# Fitting a minibinder to the esterase Rv1847/MT1895

An exposed strand edge beside a helix poses two chemical problems: the backbone needs hydrogen-bond partners, and the neighboring nonpolar side chains need shelter from water. A 66-residue minibinder faces both at this site on the bacterial esterase Rv1847/MT1895.

Target sequence: MGGLAAAASAAGIVNGGVYCTIIETLASVGGGVWFGDRGHVVGVNNNTDFLRAVREGSLRGVATPIHQGRSQQLWQVQITDEQDRLVARGQVRLQNLTADGAAKA

Starting binder: MRVELNMKYDKKEDKLSVVGVYIDDKPKDPLFRFEFEEENGDYYLAVYRKDKDGNWKLIFKQKYSQ

All structures and binding effects here are model predictions, so experiments might show otherwise.

At the start, the binder's first strand pairs with the target backbone at G57, L59, G61 and A63. Its third, fourth and fifth strands cover the target helix bearing V18, T21, I22, T25, L26 and V29. Each design mutates the best design so far, and only improvements are carried forward.

## 1. Positions 34 and 64

With F to Y at position 34 and Y to R at position 64, predicted binding is worse. In the third strand, binder F34 covers target T25, L26 and V29, whereas tyrosine keeps only T25. The arginine gives up most of the loop's contact with target V18 and T21. Added polarity may suit this helix poorly, though either mutation could be responsible.

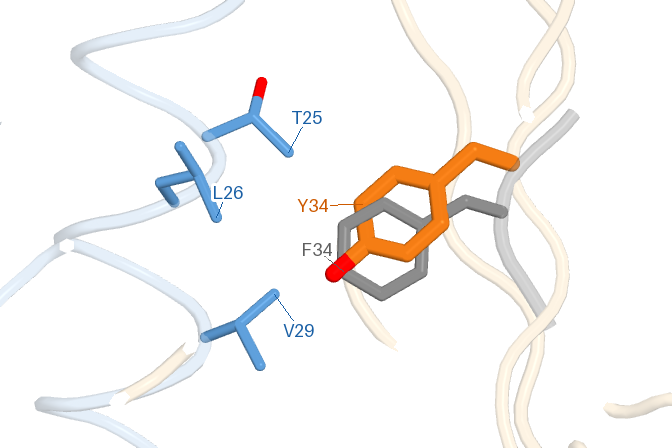
F to Y at position 34 beside target T25, L26 and V29, with the old side chain gray, the new one orange and target residues blue. Here and below, any dashes link polar atoms that lie close in one sampled model; the text goes by what most predictions agree on, which may be fewer bonds.

## 2. Positions 35 and 47

The model suggests that E to Y at position 35 and V to H at position 47 lower affinity. Position 35 hardly meets the target with either residue. In the fourth strand, binder V47 rests on target V29, while histidine meets target T21 instead. Binder F34 also loses target L26 and V29, suggesting poorer cover of that hydrophobic patch.

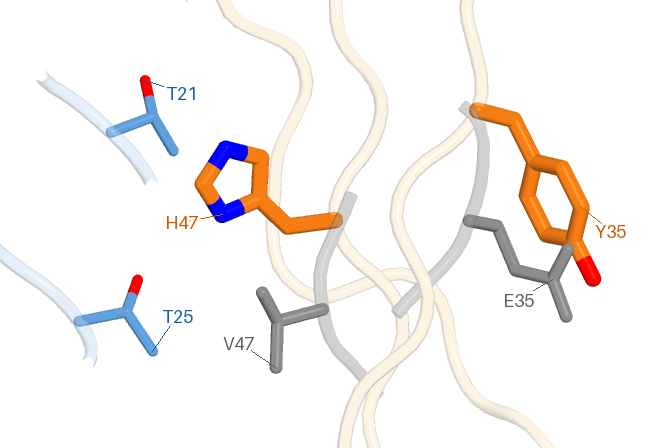
V to H at position 47 and E to Y at position 35 with target T21 and T25, the old binder overlaid on the new pose.

## 3. Positions 3 and 65

Relative to the best design so far, V to L at position 3 and S to H at position 65 strengthen the predicted association. Leucine keeps the first strand's backbone bond to target A63 and also reaches target L26 and V29. Binder H65 only grazes target N15 and G17, so leucine's longer nonpolar reach is the likelier, though unproven, explanation. Both mutations are carried forward.

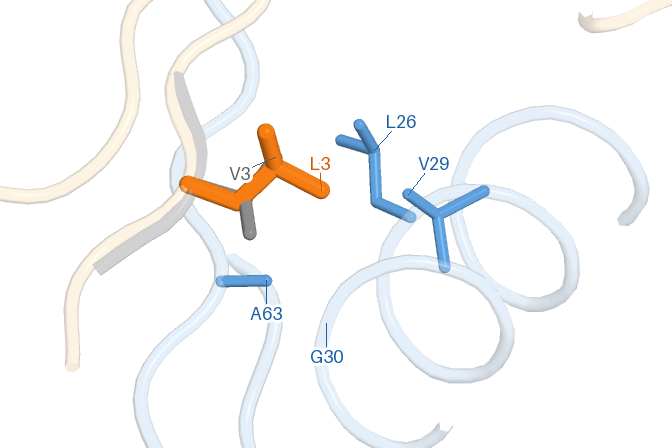
V to L at position 3 among target L26, V29, G30 and A63.

## 4. Positions 36 and 66

With F to Y at position 36 and Q to T at position 66, computed binding is far worse. Binder F36, in the third strand, lies against target V18 and I22, but tyrosine meets target A5 and A7 instead, perhaps because its hydroxyl is costly to bury. Binder F34 and L45 also lose helix contacts. Position 66 skims target N15 either way.

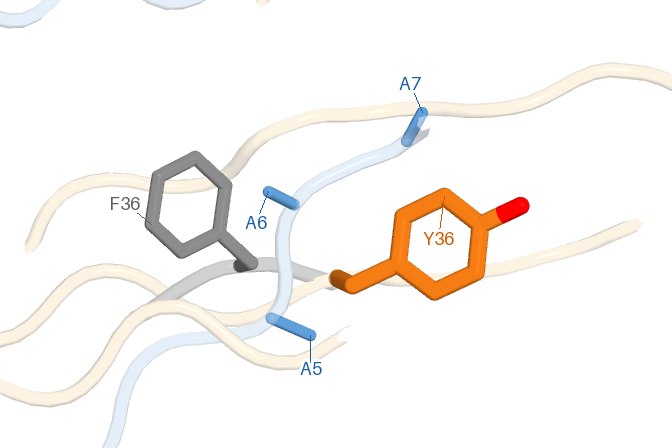
F to Y at position 36 near target A5, A6 and A7, the old binder overlaid on the new pose.

## 5. Positions 7 and 62

The model suggests that M to H at position 7 and Q to S at position 62 leave affinity far lower. Beforehand, binder M7 touches target I22, L59 and R60 from the first strand, and binder Q62 meets target T21. The variant cannot be placed reliably, so lost nonpolar contact is only a possible cause.

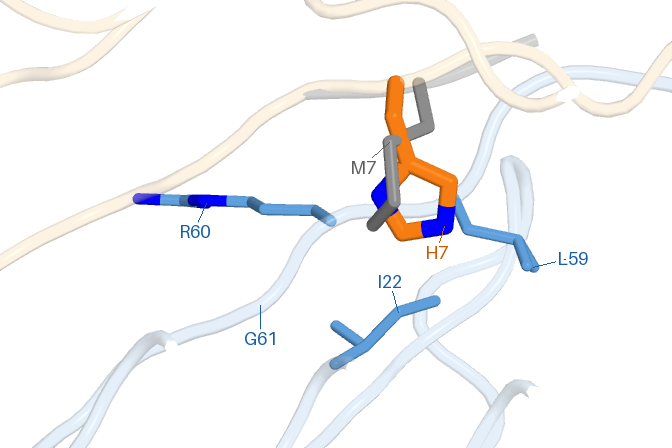
M to H at position 7 with target I22, L59, R60 and G61.

## 6. Positions 47 and 60

Against the best design so far, V to T at position 47 and F to I at position 60 weaken the modelled association. Binder V47 covers target V29, and the fifth-strand F60 spans target T25 and S28. Their replacements, one more polar and one smaller, merely brush target T25. A new hydrogen bond from binder D14 to the backbone of target A7 apparently cannot compensate.

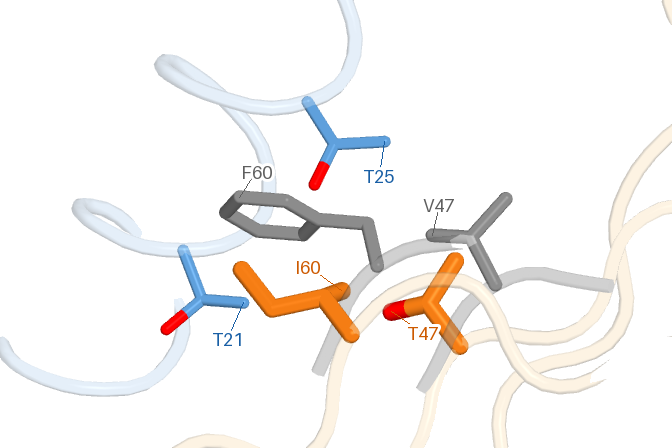
F to I at position 60 and V to T at position 47 near target T21 and T25, the old binder overlaid on the new pose.

## 7. Positions 47 and 66

With V to M at position 47 and Q to H at position 66, binding is predicted to be worse. Methionine still meets target V29, and position 66 still grazes target N15, but binder F36 loses target I22. A longer, flexible side chain may unsettle the sheet's fit, although the contacts explain little.

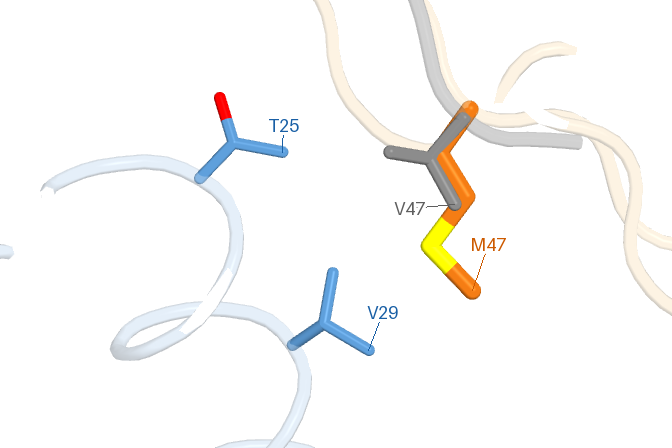
V to M at position 47 beside target T25 and V29.

## 8. Positions 5 and 36

The model gives lower affinity for L to V at position 5 with F to L at position 36. Valine retains the first strand's contact with target L26 and backbone bond to G61, but binder L36 loses hold of target V18 and I22. The binder shifts, and its F34 leaves target L26 and V29. The smaller side chains may underfill the interface.

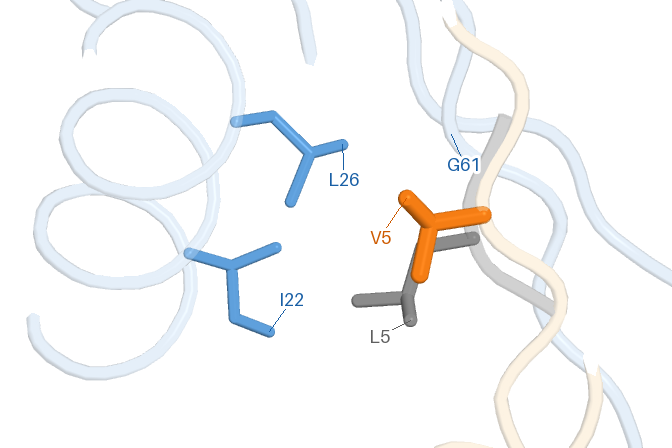
L to V at position 5 beside target I22, L26 and G61.

## 9. Positions 5 and 60

Compared with the best design so far, L to F at position 5 and F to S at position 60 weaken the predicted association. Binder F5 keeps target L26 and adds I22 and I79, but serine abandons target T25 and S28. Binder F34 and V47 also lose target V29. Crowding at position 5 or the missing ring at 60 could outweigh the gains.

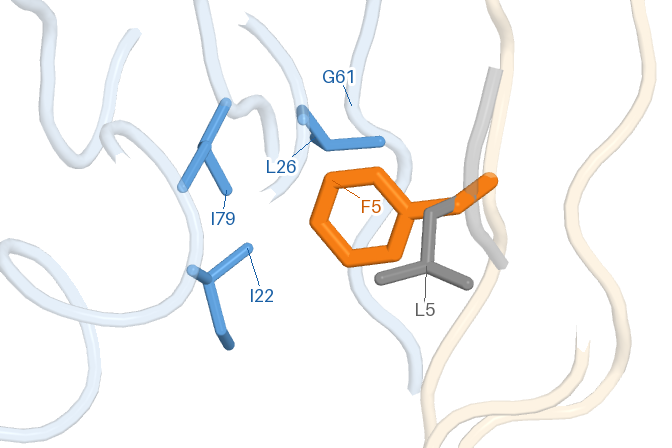
L to F at position 5 among target I22, L26, G61 and I79.

## 10. Positions 5 and 64

With L to K at position 5 and Y to H at position 64, modelled binding is far worse. Binder L5 originally meets target L26, and binder Y64 covers target G17, V18 and T21. No trustworthy arrangement emerges for the variant. Burying lysine's charge is a plausible penalty, but histidine may contribute too.

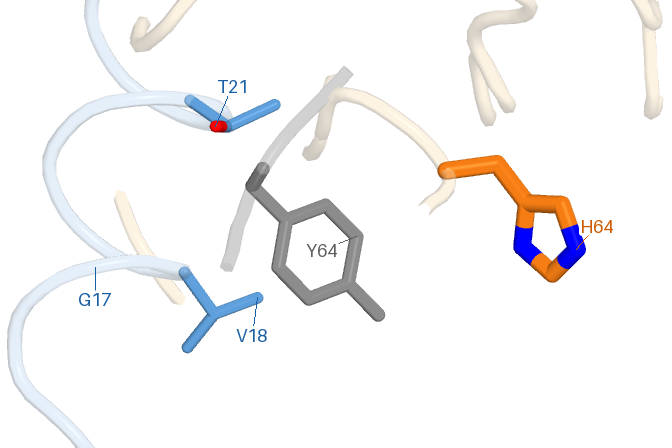
Y to H at position 64 near target G17, V18 and T21, the variant overlaid on the earlier design's pose.

## 11. Positions 36 and 66

The model suggests that F to Y at position 36 and Q to M at position 66 lower affinity sharply. The ring again leaves target V18 and I22, now for L4, A5 and A6, while position 66 stays peripheral. Two large predicted losses with different partner mutations point toward the tyrosine hydroxyl.

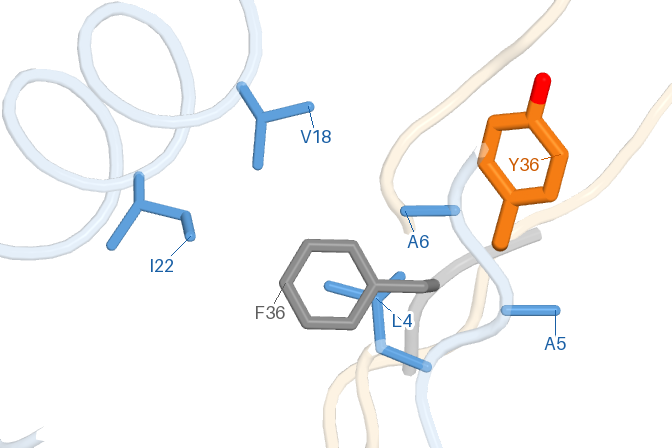
F to Y at position 36 with target L4, A5, A6, V18 and I22.

## 12. Positions 1 and 7

Relative to the best design so far, M to N at position 1 and M to I at position 7 leave the predicted association about the same. Asparagine loosens the terminal contact with target G30, V33 and W75. Isoleucine keeps target I22 and the backbone bond to L59, which may be what position 7 chiefly needs. Neither mutation is kept.

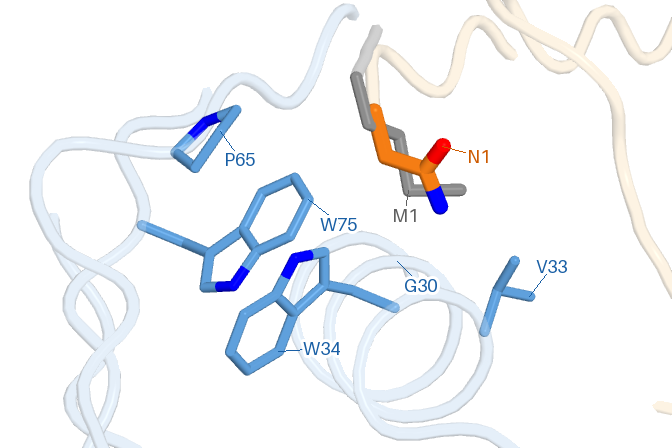
M to N at position 1 near target G30, V33, W34, P65 and W75.

## 13. Positions 9 and 14

With Y to W at position 9 and D to R at position 14, predicted binding is better. The larger first-strand ring keeps target R55 and E56, trades V14 for G12 and I13, and hydrogen-bonds to the R55 backbone. Position 14, previously without lasting contact, bonds to the backbone of target A10, and binder K11 gains a salt bridge with target E56. Both new side chains offer donors that may suit exposed carbonyls, and both are carried forward.

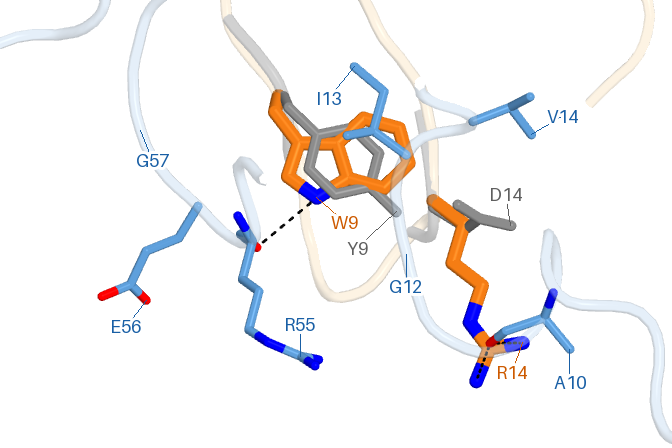
Y to W at position 9 and D to R at position 14 among target A10, G12, I13, R55 and E56.

## 14. Positions 4 and 6

The model suggests that E to Q at position 4 and N to D at position 6 leave affinity far lower. In the first strand, position 4 still meets target R60 and V62, and aspartate turns a glancing contact with target R60 into a salt bridge. However, binder W9 loses target I13, and binder F34 loses target L26 and V29. The charge pair may not repay those losses.

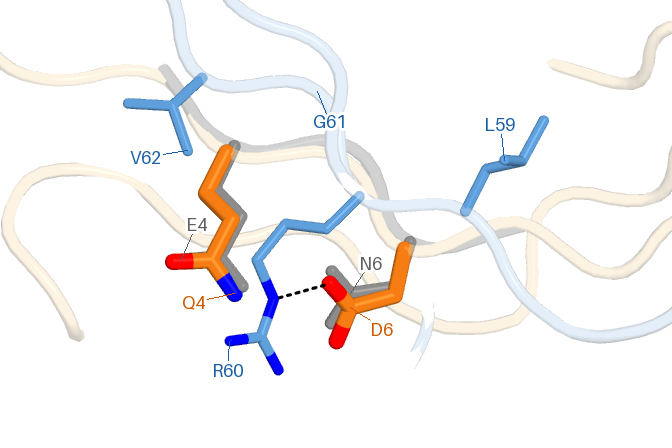
E to Q at position 4 and N to D at position 6 along target L59, R60, G61 and V62.

## 15. Positions 8 and 30

Against the best design so far, K to R at position 8 and P to D at position 30 strengthen the computed association. Either basic residue only skims target G57 and S58, and loop position 30 makes no lasting contact before or after. The contacts do not explain the gain. Both mutations are carried forward.

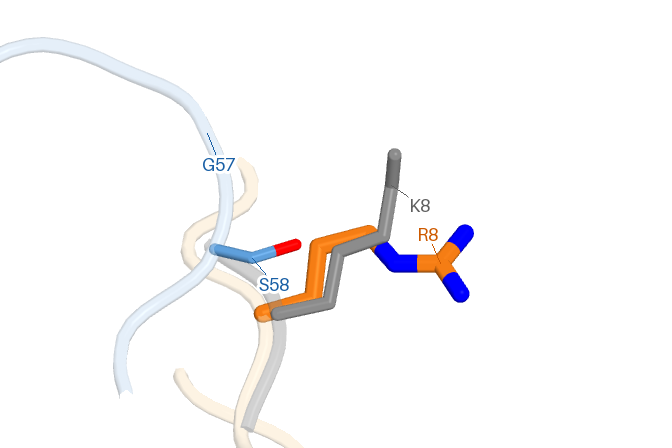
K to R at position 8 near target G57 and S58.

## 16. Positions 60 and 64

With F to Y at position 60 and Y to L at position 64, expected binding is worse. Position 60 keeps target T25 and S28, and position 64 keeps target V18 and T21. Elsewhere, binder M7 loses target R60, and binder L16 loses target V18. A subtly poorer fit is possible, but the cause is unclear.

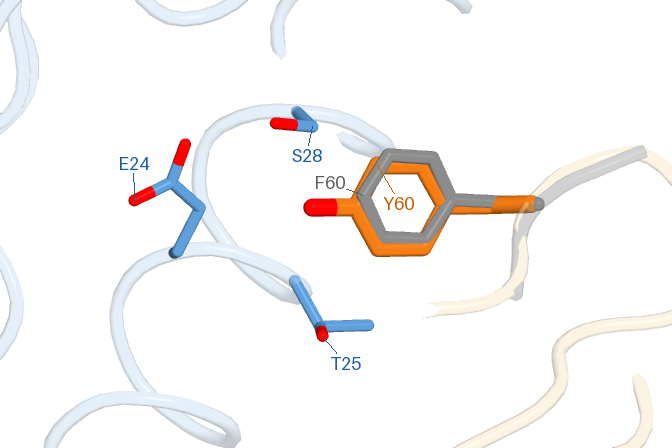
F to Y at position 60 beside target E24, T25 and S28.

## 17. Positions 4 and 6

The model suggests that E to Q at position 4 and N to D at position 6, now in a binder carrying R8 and D30, leave affinity about where it was. The salt bridge to target R60 forms again, without the contact losses of design 14, yet brings no net benefit. The pair's effect may depend on the surrounding sequence or on variation between predictions. Neither mutation is kept.

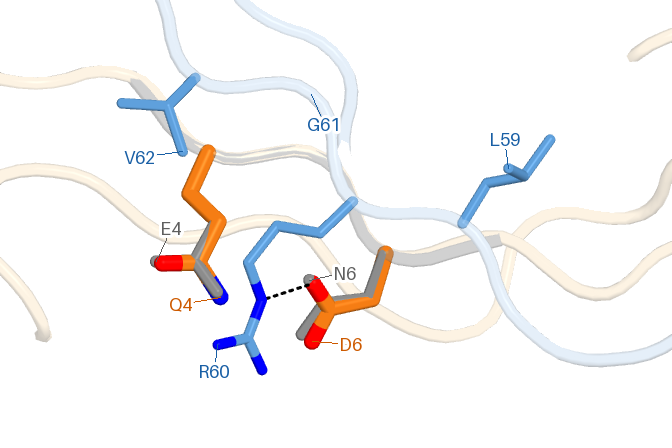
E to Q at position 4 and N to D at position 6 with target L59, R60, G61 and V62.

## What this target wants

Design 15 is the overall best, with predicted binding far better than at the start. It carries the new residues L3, R8, W9, R14, D30 and H65.

Final binder: MRLELNMRWDKKERKLSVVGVYIDDKPKDDLFRFEFEEENGDYYLAVYRKDKDGNWKLIFKQKYHQ

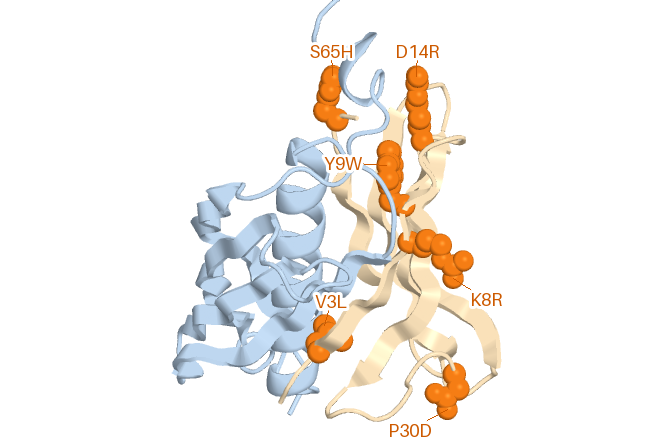
The final complex, with the target pale blue, the binder pale orange and side chains that differ from the start as orange spheres.

The predictions favor a first strand that pairs with the target backbone through binder positions 3, 5, 7 and 9. They favor leucine at 3 and 5, a nonpolar methionine or isoleucine at 7, and tryptophan at 9 alongside arginine at 14, with binder K11 near target E56. Over the helix, they favor phenylalanine at binder positions 34, 36 and 60, compact valine at 47 and tyrosine at 64. Because the mutations come in pairs, these individual preferences remain inferences.

The predictions disfavor adding polarity or charge to this nonpolar face, especially tyrosine at 36, and shrinking its aromatic side chains. They also suggest avoiding a new hydrogen bond or salt bridge that comes at the cost of covering the target helix.